Biochemist: A serine on a strand of the Veg protein from Bacillota sits in the middle of the site for this 74-residue minibinder.

The target sequence is MANNIVNIRQELSEQVGKEVKLTAYESRNRVVEHTGVLSNTYPSIFVIDLDSERDSVDRVSYSYIDVLTGSVELKFN

The starting binder is EEEIELVLNVDDKEDVMEELHVALHRRFGAFSVRFVNDDAGQFIFFSGDYKYEVDYEYVGGTLYVRVVRIEEDQ

A model of the two together, with the target as the first chain:
Amino acid sequence: MANNIVNIRQELSEQVGKEVKLTAYESRNRVVEHTGVLSNTYPSIFVIDLDSERDSVDRVSYSYIDVLTGSVELKFN
Amino acid sequence: EEEIELVLNVDDKEDVMEELHVALHRRFGAFSVRFVNDDAGQFIFFSGDYKYEVDYEYVGGTLYVRVVRIEEDQ
Repeated sequence: MANNIVNIRQELSEQVGKEVKLTAYESRNRVVEHTGVLSNTYPSIFVIDLDSERDSVDRVSYSYIDVLTGSVELKFN
Repeated sequence: EEEIELVLNVDDKEDVMEELHVALHRRFGAFSVRFVNDDAGQFIFFSGDYKYEVDYEYVGGTLYVRVVRIEEDQ
């Protein structure tokens, strides 16, 4: 389990291209799940390409800070 | 309902997603950013008791962002 931002970023950078299930615990008891591919890691955020029923590929970004706090959970296949 | 405009210099188009997310996080506490097109798009996010509607456009090295903050109904 990573316990700082640098370790989280490093671990995620090694998983680029892999399918991921992301669970986000948003404010006001809102829980969101996404399934997609981890497509990029940037210095402060990472990006998931979502599976979409639409013709376009939606992308969503989350911060490494939210992974550190447990507000975002990732599960790779 | 509140409307706020941000104007950001982003020299590299590849940094637009990160610069947008960081700016929205810093200013409004954005948890996630949805990004369909590098040049322009729109999405919503929720933070605290508010819903935020975002429109953005990247033109000539400048990222223009318009944010409308709406008190969320229960």

How do they meet?

Structural biologist: That serine, target Ser61, pairs with the binder's second strand, as does target Arg59. The binder's first helix lies against target Ile45, Val47 and Tyr62, and the following loop reaches target Glu26 and Asp66. All structures and binding changes here are computed, with nothing measured at the bench. Each design adds a mutation to the parent, meaning the best design so far, and is compared with it.

Biochemist: What does F35D do in the second strand?

Structural biologist: Predicted binding is far weaker. Binder Phe35 rests against target Arg59 and hydrogen-bonds to it through the backbone, whereas the aspartate variant has no reliable placement. An acid beside an arginine looks attractive, but aspartate is a poor strand former and may unsettle the pairing.

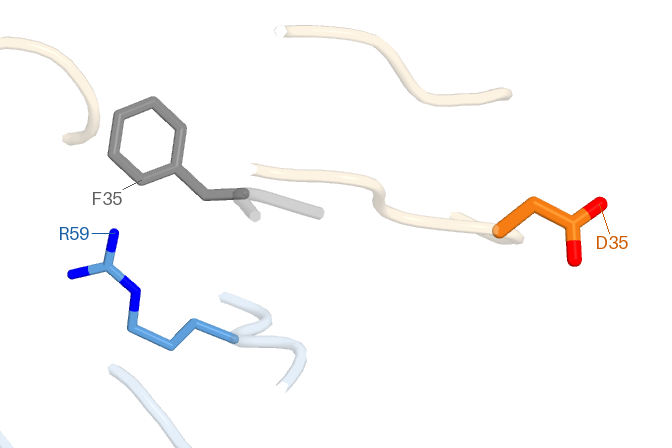
F35D laid onto the parent's pose beside target Arg59, with the old side chain gray, the new one orange and the target blue. The close-ups each come from a single predicted structure, whose polar contacts are dashed; some don't hold up in repeat predictions, and the text doesn't count them.

Biochemist: And V33F, along the same strand?

Structural biologist: The prediction hardly moves, so valine stays. Either residue makes a backbone hydrogen bond with target Ser61, which probably explains why a larger side chain matters so little.

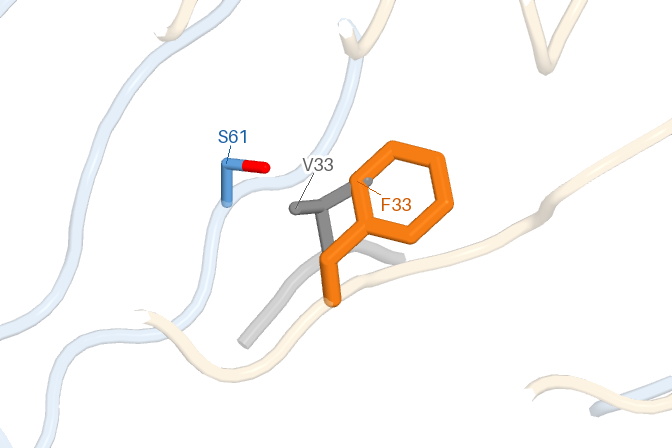
V33F shown with target Ser61.

Biochemist: What about F31G, in the loop before that strand?

Structural biologist: It is a poorer predicted binder. The ring of binder Phe31 touches target Ala24, Glu26, Tyr62, Asp66, Ser71 and Val72. With glycine the docking becomes uncertain, plausibly because that patch is left uncovered and the loop is more flexible.

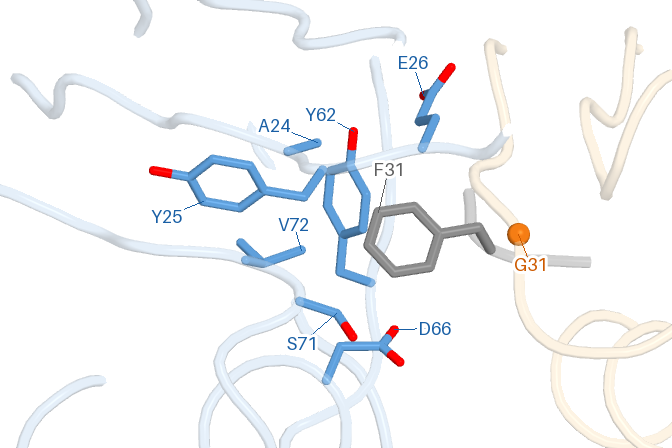
F31G among target residues including Ala24, Glu26, Tyr62 and Asp66.

Biochemist: How does H21N fare in the first helix?

Structural biologist: The calculation strongly disfavors it. Binder His21 nestles against target Ile45, Ser61 and Tyr62 and hydrogen-bonds to Ser61. Asparagine can also form hydrogen bonds, but may be too small to fill this space. Its own contacts are unknown, since the complex is not dependably predicted.

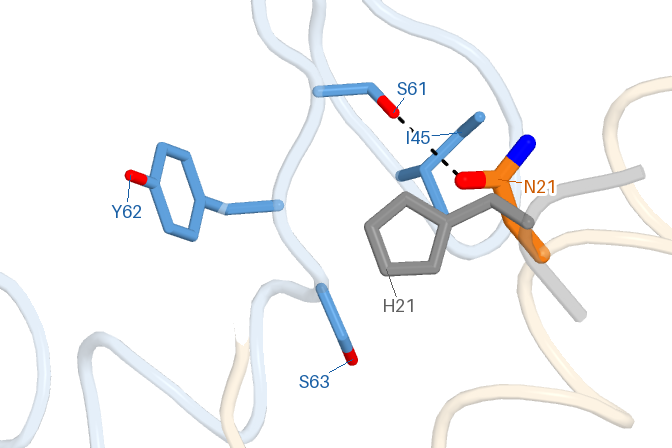
H21N with target Ile45, Ser61, Tyr62 and Ser63.

Biochemist: What happens with G48Y, in the loop after the third strand?

Structural biologist: By the model, it is much less likely to bind. Binder Gly48 only grazes target Ser27 and Arg28, and the tyrosine variant finds no convincing position. There may be no room for a ring, or the loop may need glycine's backbone freedom.

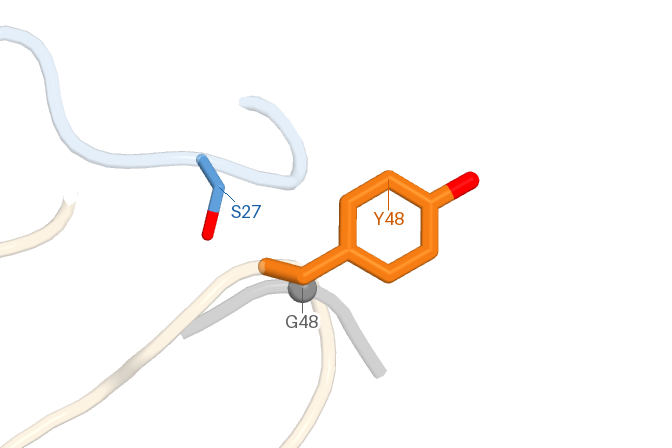
G48Y superimposed on the parent's pose near target Ser27.

Biochemist: Back in the first helix, what comes of E18R?

Structural biologist: The modelled interface deteriorates sharply. Binder Glu18 lies along target Tyr42, Pro43, Ser44 and Ile45, hydrogen-bonding to the Ser44 backbone. A carboxylate can accept a bond from a backbone amide, which arginine's side chain cannot. That may be why no clear binding mode emerges.

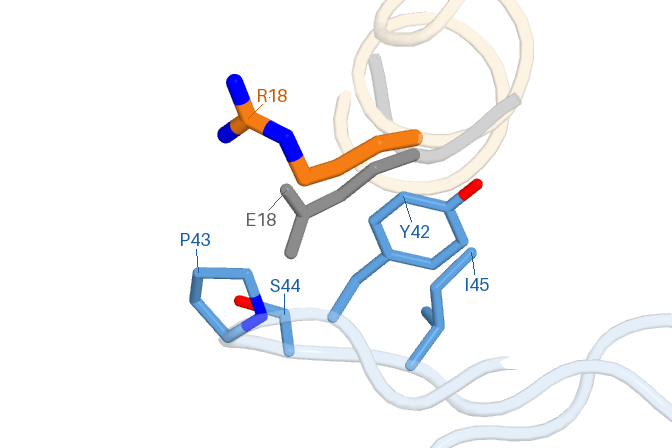
E18R laid onto the parent's pose by target Tyr42, Pro43, Ser44 and Ile45.

Biochemist: And E18W at the same position?

Structural biologist: This too is a far poorer predicted binder, with no trustworthy arrangement on the target. Tryptophan could in principle stack against target Tyr42 or Pro43, but like arginine it is bulky and lacks the carboxylate. Both results suggest that this loop prefers glutamate's size and hydrogen bonding.

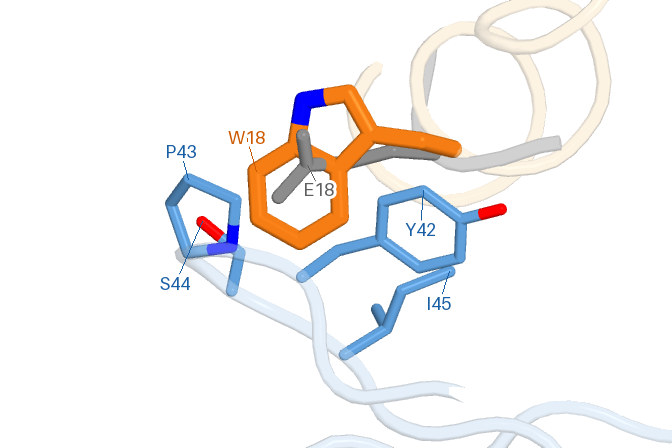
E18W overlaid on the parent's pose, with target Tyr42 through Ile45.

Biochemist: What does F31L do in the loop before the second strand?

Structural biologist: Predicted binding is much stronger, and this becomes the parent. Leucine keeps contact with target Glu26, Asp66 and Ser71 while giving up Ala24, Tyr62 and Val72. Elsewhere, binder His25 gains a hydrogen bond to target Asp66, and binder Asp49 a salt bridge to target Arg28. Taken with the glycine result, this suggests that a medium hydrophobic side chain covers the patch while letting neighboring parts settle.

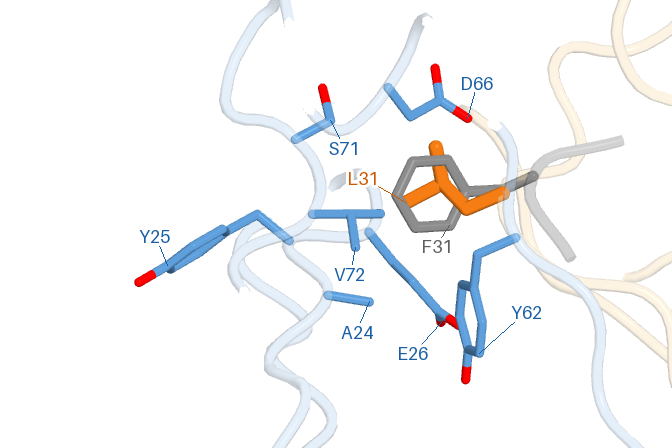
F31L amid target residues including Glu26, Tyr62, Asp66 and Ser71.

Biochemist: How about D73Q, near the binder's C terminus?

Structural biologist: The calculation is indifferent, and the parent stands. Neither aspartate nor glutamine makes a lasting contact with the target, so removing this charge seems to matter little.

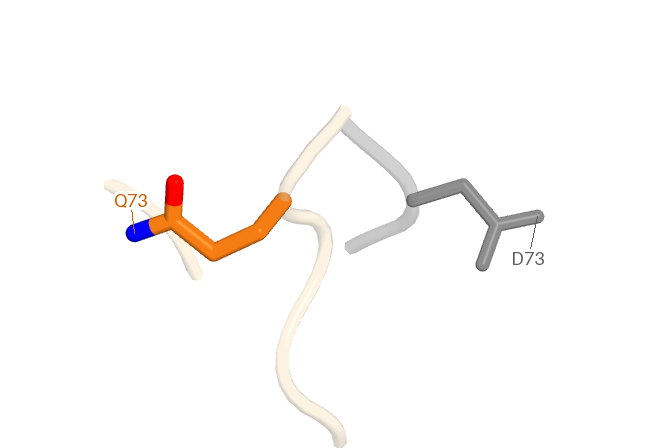
D73Q with the parent laid onto the new pose and no target residue close enough to draw.

Biochemist: What follows from F46Y in the third strand?

Structural biologist: Predicted binding is about the same, so it is not kept. Either ring leans on target Arg30. The salt bridge from binder Asp49 to target Arg28 disappears without an evident cost.

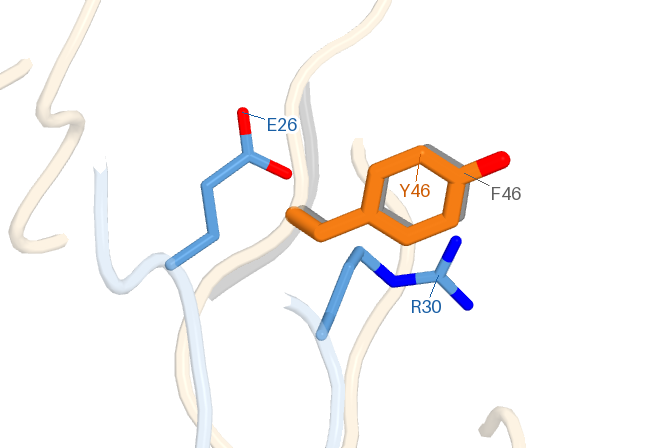
F46Y beside target Glu26 and Arg30.

Biochemist: And D73N, back in the tail?

Structural biologist: It comes out level with the parent and is not adopted. Asparagine, like aspartate, has no steady partner on the target. Binder Asp49 again loses its bridge to target Arg28, suggesting that this pairing contributes little.

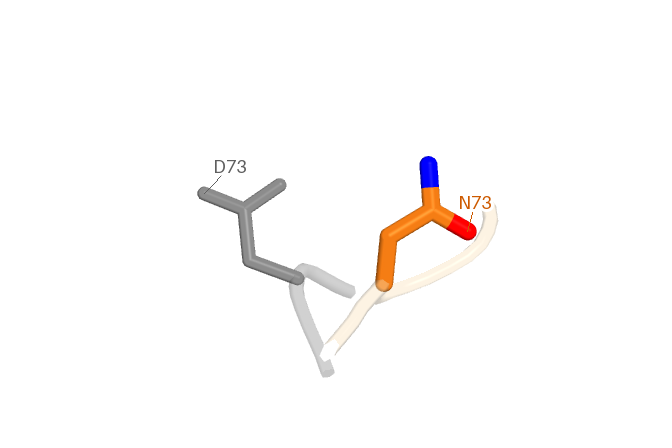
D73N, with no target residue within drawing distance.

Biochemist: What does the model make of H21V in the helix?

Structural biologist: It finds binding far less likely and cannot place the binder with confidence. Valine cannot reproduce histidine's hydrogen bond to target Ser61. Its short, branched side chain also suits helices poorly and may not reach target Ile45 and Tyr62.

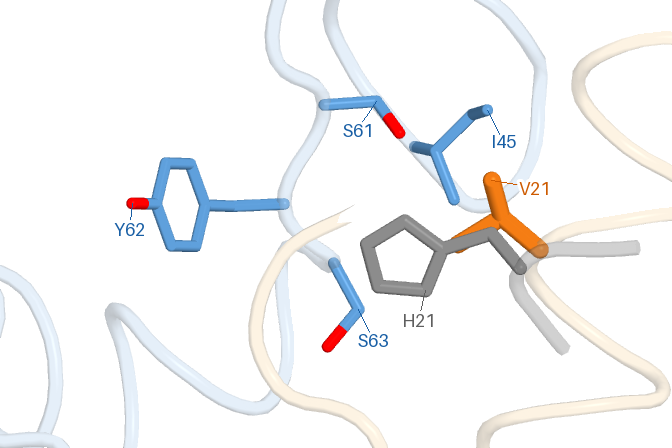
H21V facing target Ile45, Ser61, Tyr62 and Ser63.

Biochemist: What about S32T, just before the second strand?

Structural biologist: There is no appreciable change in predicted binding, and serine remains. Binder Ser32 touches target Tyr62. Threonine keeps that contact, reaches target Val60, and hydrogen-bonds to target Glu26 and Tyr62. The extra contacts bring no clear benefit, perhaps because the new bonds merely replace bonds to water.

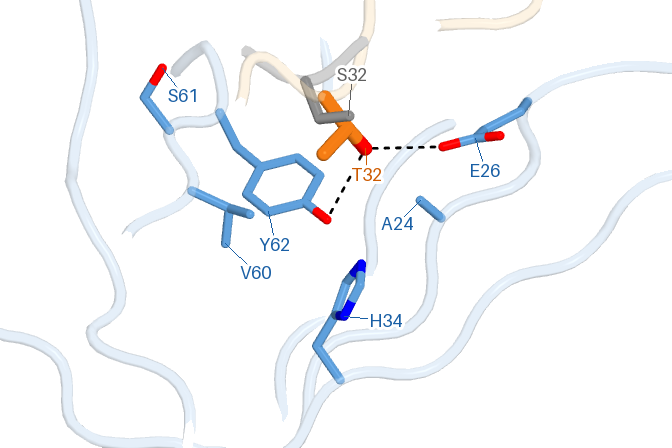
S32T with target residues including Glu26, Val60 and Tyr62.

Biochemist: How does H21Q turn out?

Structural biologist: It is heavily disfavored by the calculation. Glutamine keeps the hydrogen bond to target Ser61 and the contact with Ile45, but loses histidine's packing against Ser61 and Tyr62. Binder Leu31 now touches that tyrosine. The hydrogen bond alone therefore seems insufficient, and the flat ring probably matters too.

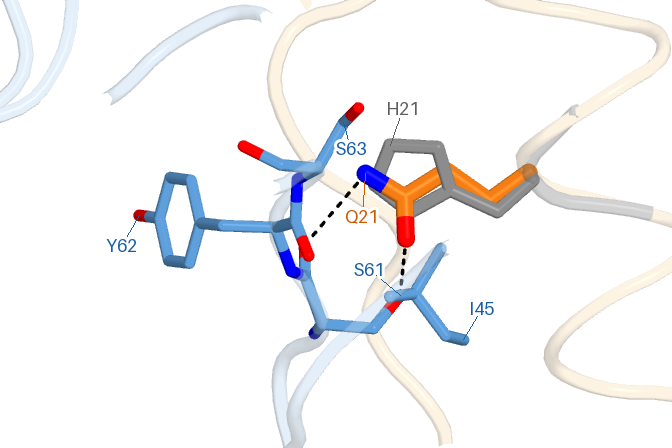
H21Q next to target Ile45, Ser61, Tyr62 and Ser63.

Biochemist: And D73W in the tail?

Structural biologist: The modelled interface improves, and the mutation joins F31L in the parent. Tryptophan has no persistent target contact, just as aspartate has none, although neighboring binder Glu72 now rests against target Arg28. Since glutamine and asparagine change little, charge removal alone is an unlikely cause. The large ring may reposition the tail, but the contacts do not settle this.

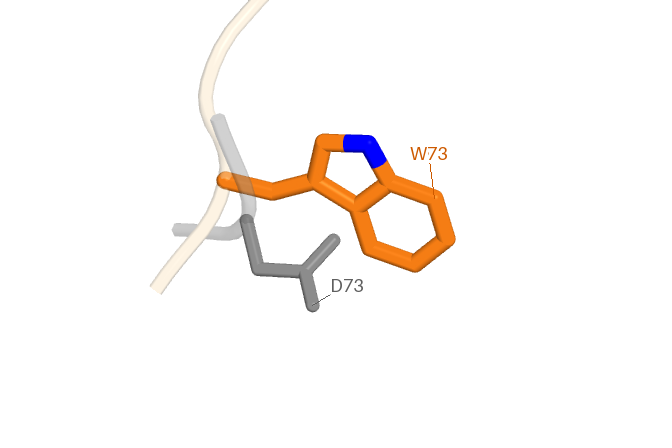
D73W, with the target too distant for any residue to be drawn.

Biochemist: What is the effect of F35M in the second strand?

Structural biologist: It gives a better predicted binder and is carried forward. Methionine preserves the backbone hydrogen bond with target Arg59 but loses the ring's packing there. Binder Met17 gains contact with target Val60, binder Arg34 shifts its packing from Val60 to target Asp58, and binder Val36 also meets Asp58. Unlike aspartate, methionine is uncharged and comfortable in a strand, and its flexibility may let the paired strands fit better.

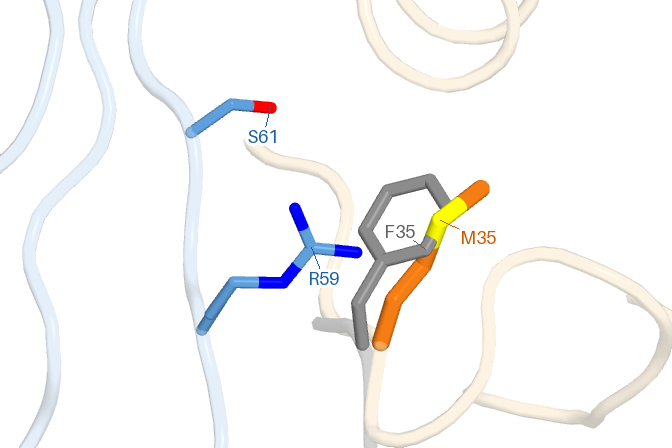
F35M alongside target Arg59 and Ser61.

Biochemist: And V36I, in the adjoining loop?

Structural biologist: Predicted binding holds steady, so the parent keeps valine. Both side chains touch target Asp58. Binder Glu14 picks up a contact with target Tyr42, to no noticeable advantage.

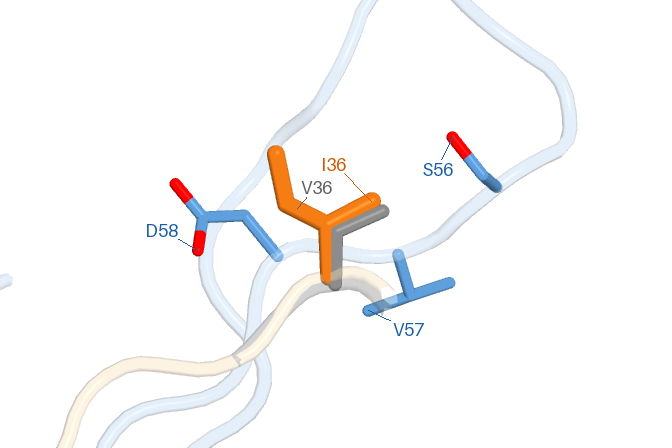
V36I near target Ser56, Val57 and Asp58.

Biochemist: What does H21F do in the helix?

Structural biologist: Predicted binding is much weaker, and the binder's position becomes unreliable. Phenylalanine offers a ring for target Ile45 and Tyr62, but it is larger than histidine and its side chain cannot hydrogen-bond to Ser61. Together with asparagine, valine and glutamine, it suggests a need for both a compact ring and a polar atom.

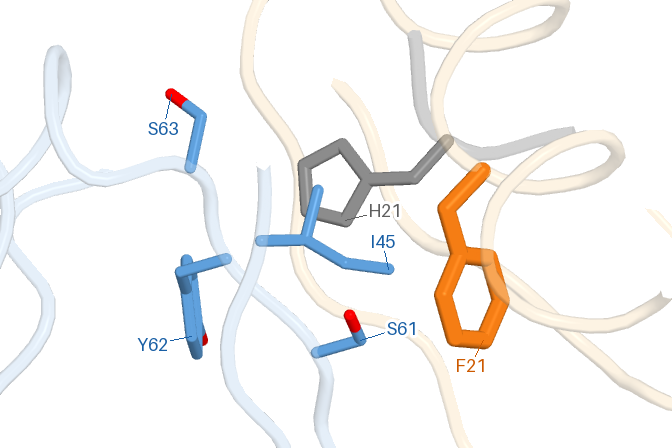
H21F shown against target Ile45, Ser61, Tyr62 and Ser63.

Biochemist: How does F46Y fare on the current parent?

Structural biologist: Once more the calculation shows no real preference, and phenylalanine stays. Both rings lie against target Arg30, so the hydroxyl appears to be tolerated without adding anything.

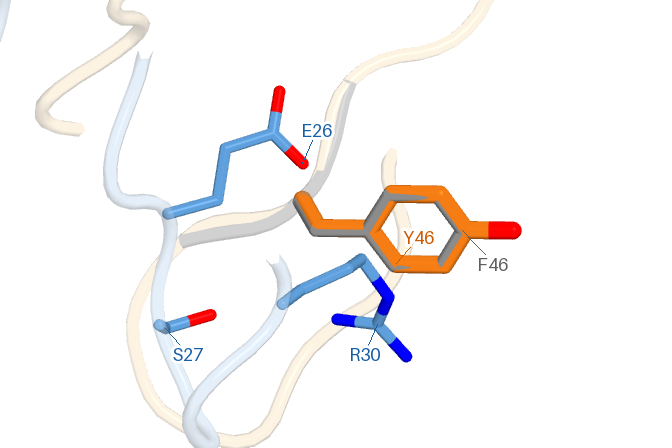
F46Y with target Glu26, Ser27 and Arg30.

Biochemist: Which design comes out best overall?

Structural biologist: The one carrying F31L+F35M+D73W. It is a far better predicted binder than the start, and its interface is confidently modelled.

Its sequence is EEEIELVLNVDDKEDVMEELHVALHRRFGALSVRMVNDDAGQFIFFSGDYKYEVDYEYVGGTLYVRVVRIEEWQ

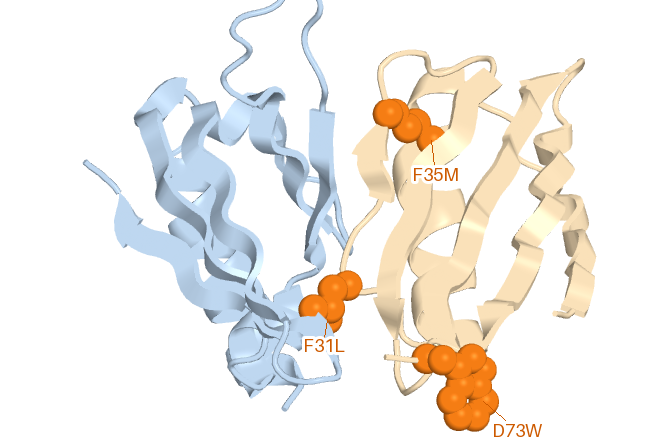
The whole final complex, with the target pale blue, the binder pale orange and the side chains changed by F31L+F35M+D73W as orange spheres.

Biochemist: So what does this target want from a binder?

Structural biologist: The predictions favor a strand whose backbone, at binder positions 33 and 35, pairs with target Ser61 and Arg59. Beside it belongs a helix presenting His21 to target Ile45, Ser61 and Tyr62, and Glu18 to the target Ser44 backbone. At binder positions 31 and 35, leucine and methionine respectively are preferred to phenylalanine. Tryptophan is favored at 73, apparently indirectly, and either phenylalanine or tyrosine serves at 46.

Around this core, the model pairs binder Arg34 with target Asp58, binder Asp38 with target Arg59, and binder Glu72 with target Arg28 and Arg30, though no mutation tests those bridges directly. The predictions argue against replacing binder His21 or Glu18, stripping position 31 to glycine, putting aspartate at 35, or swapping Gly48 for a bulky ring.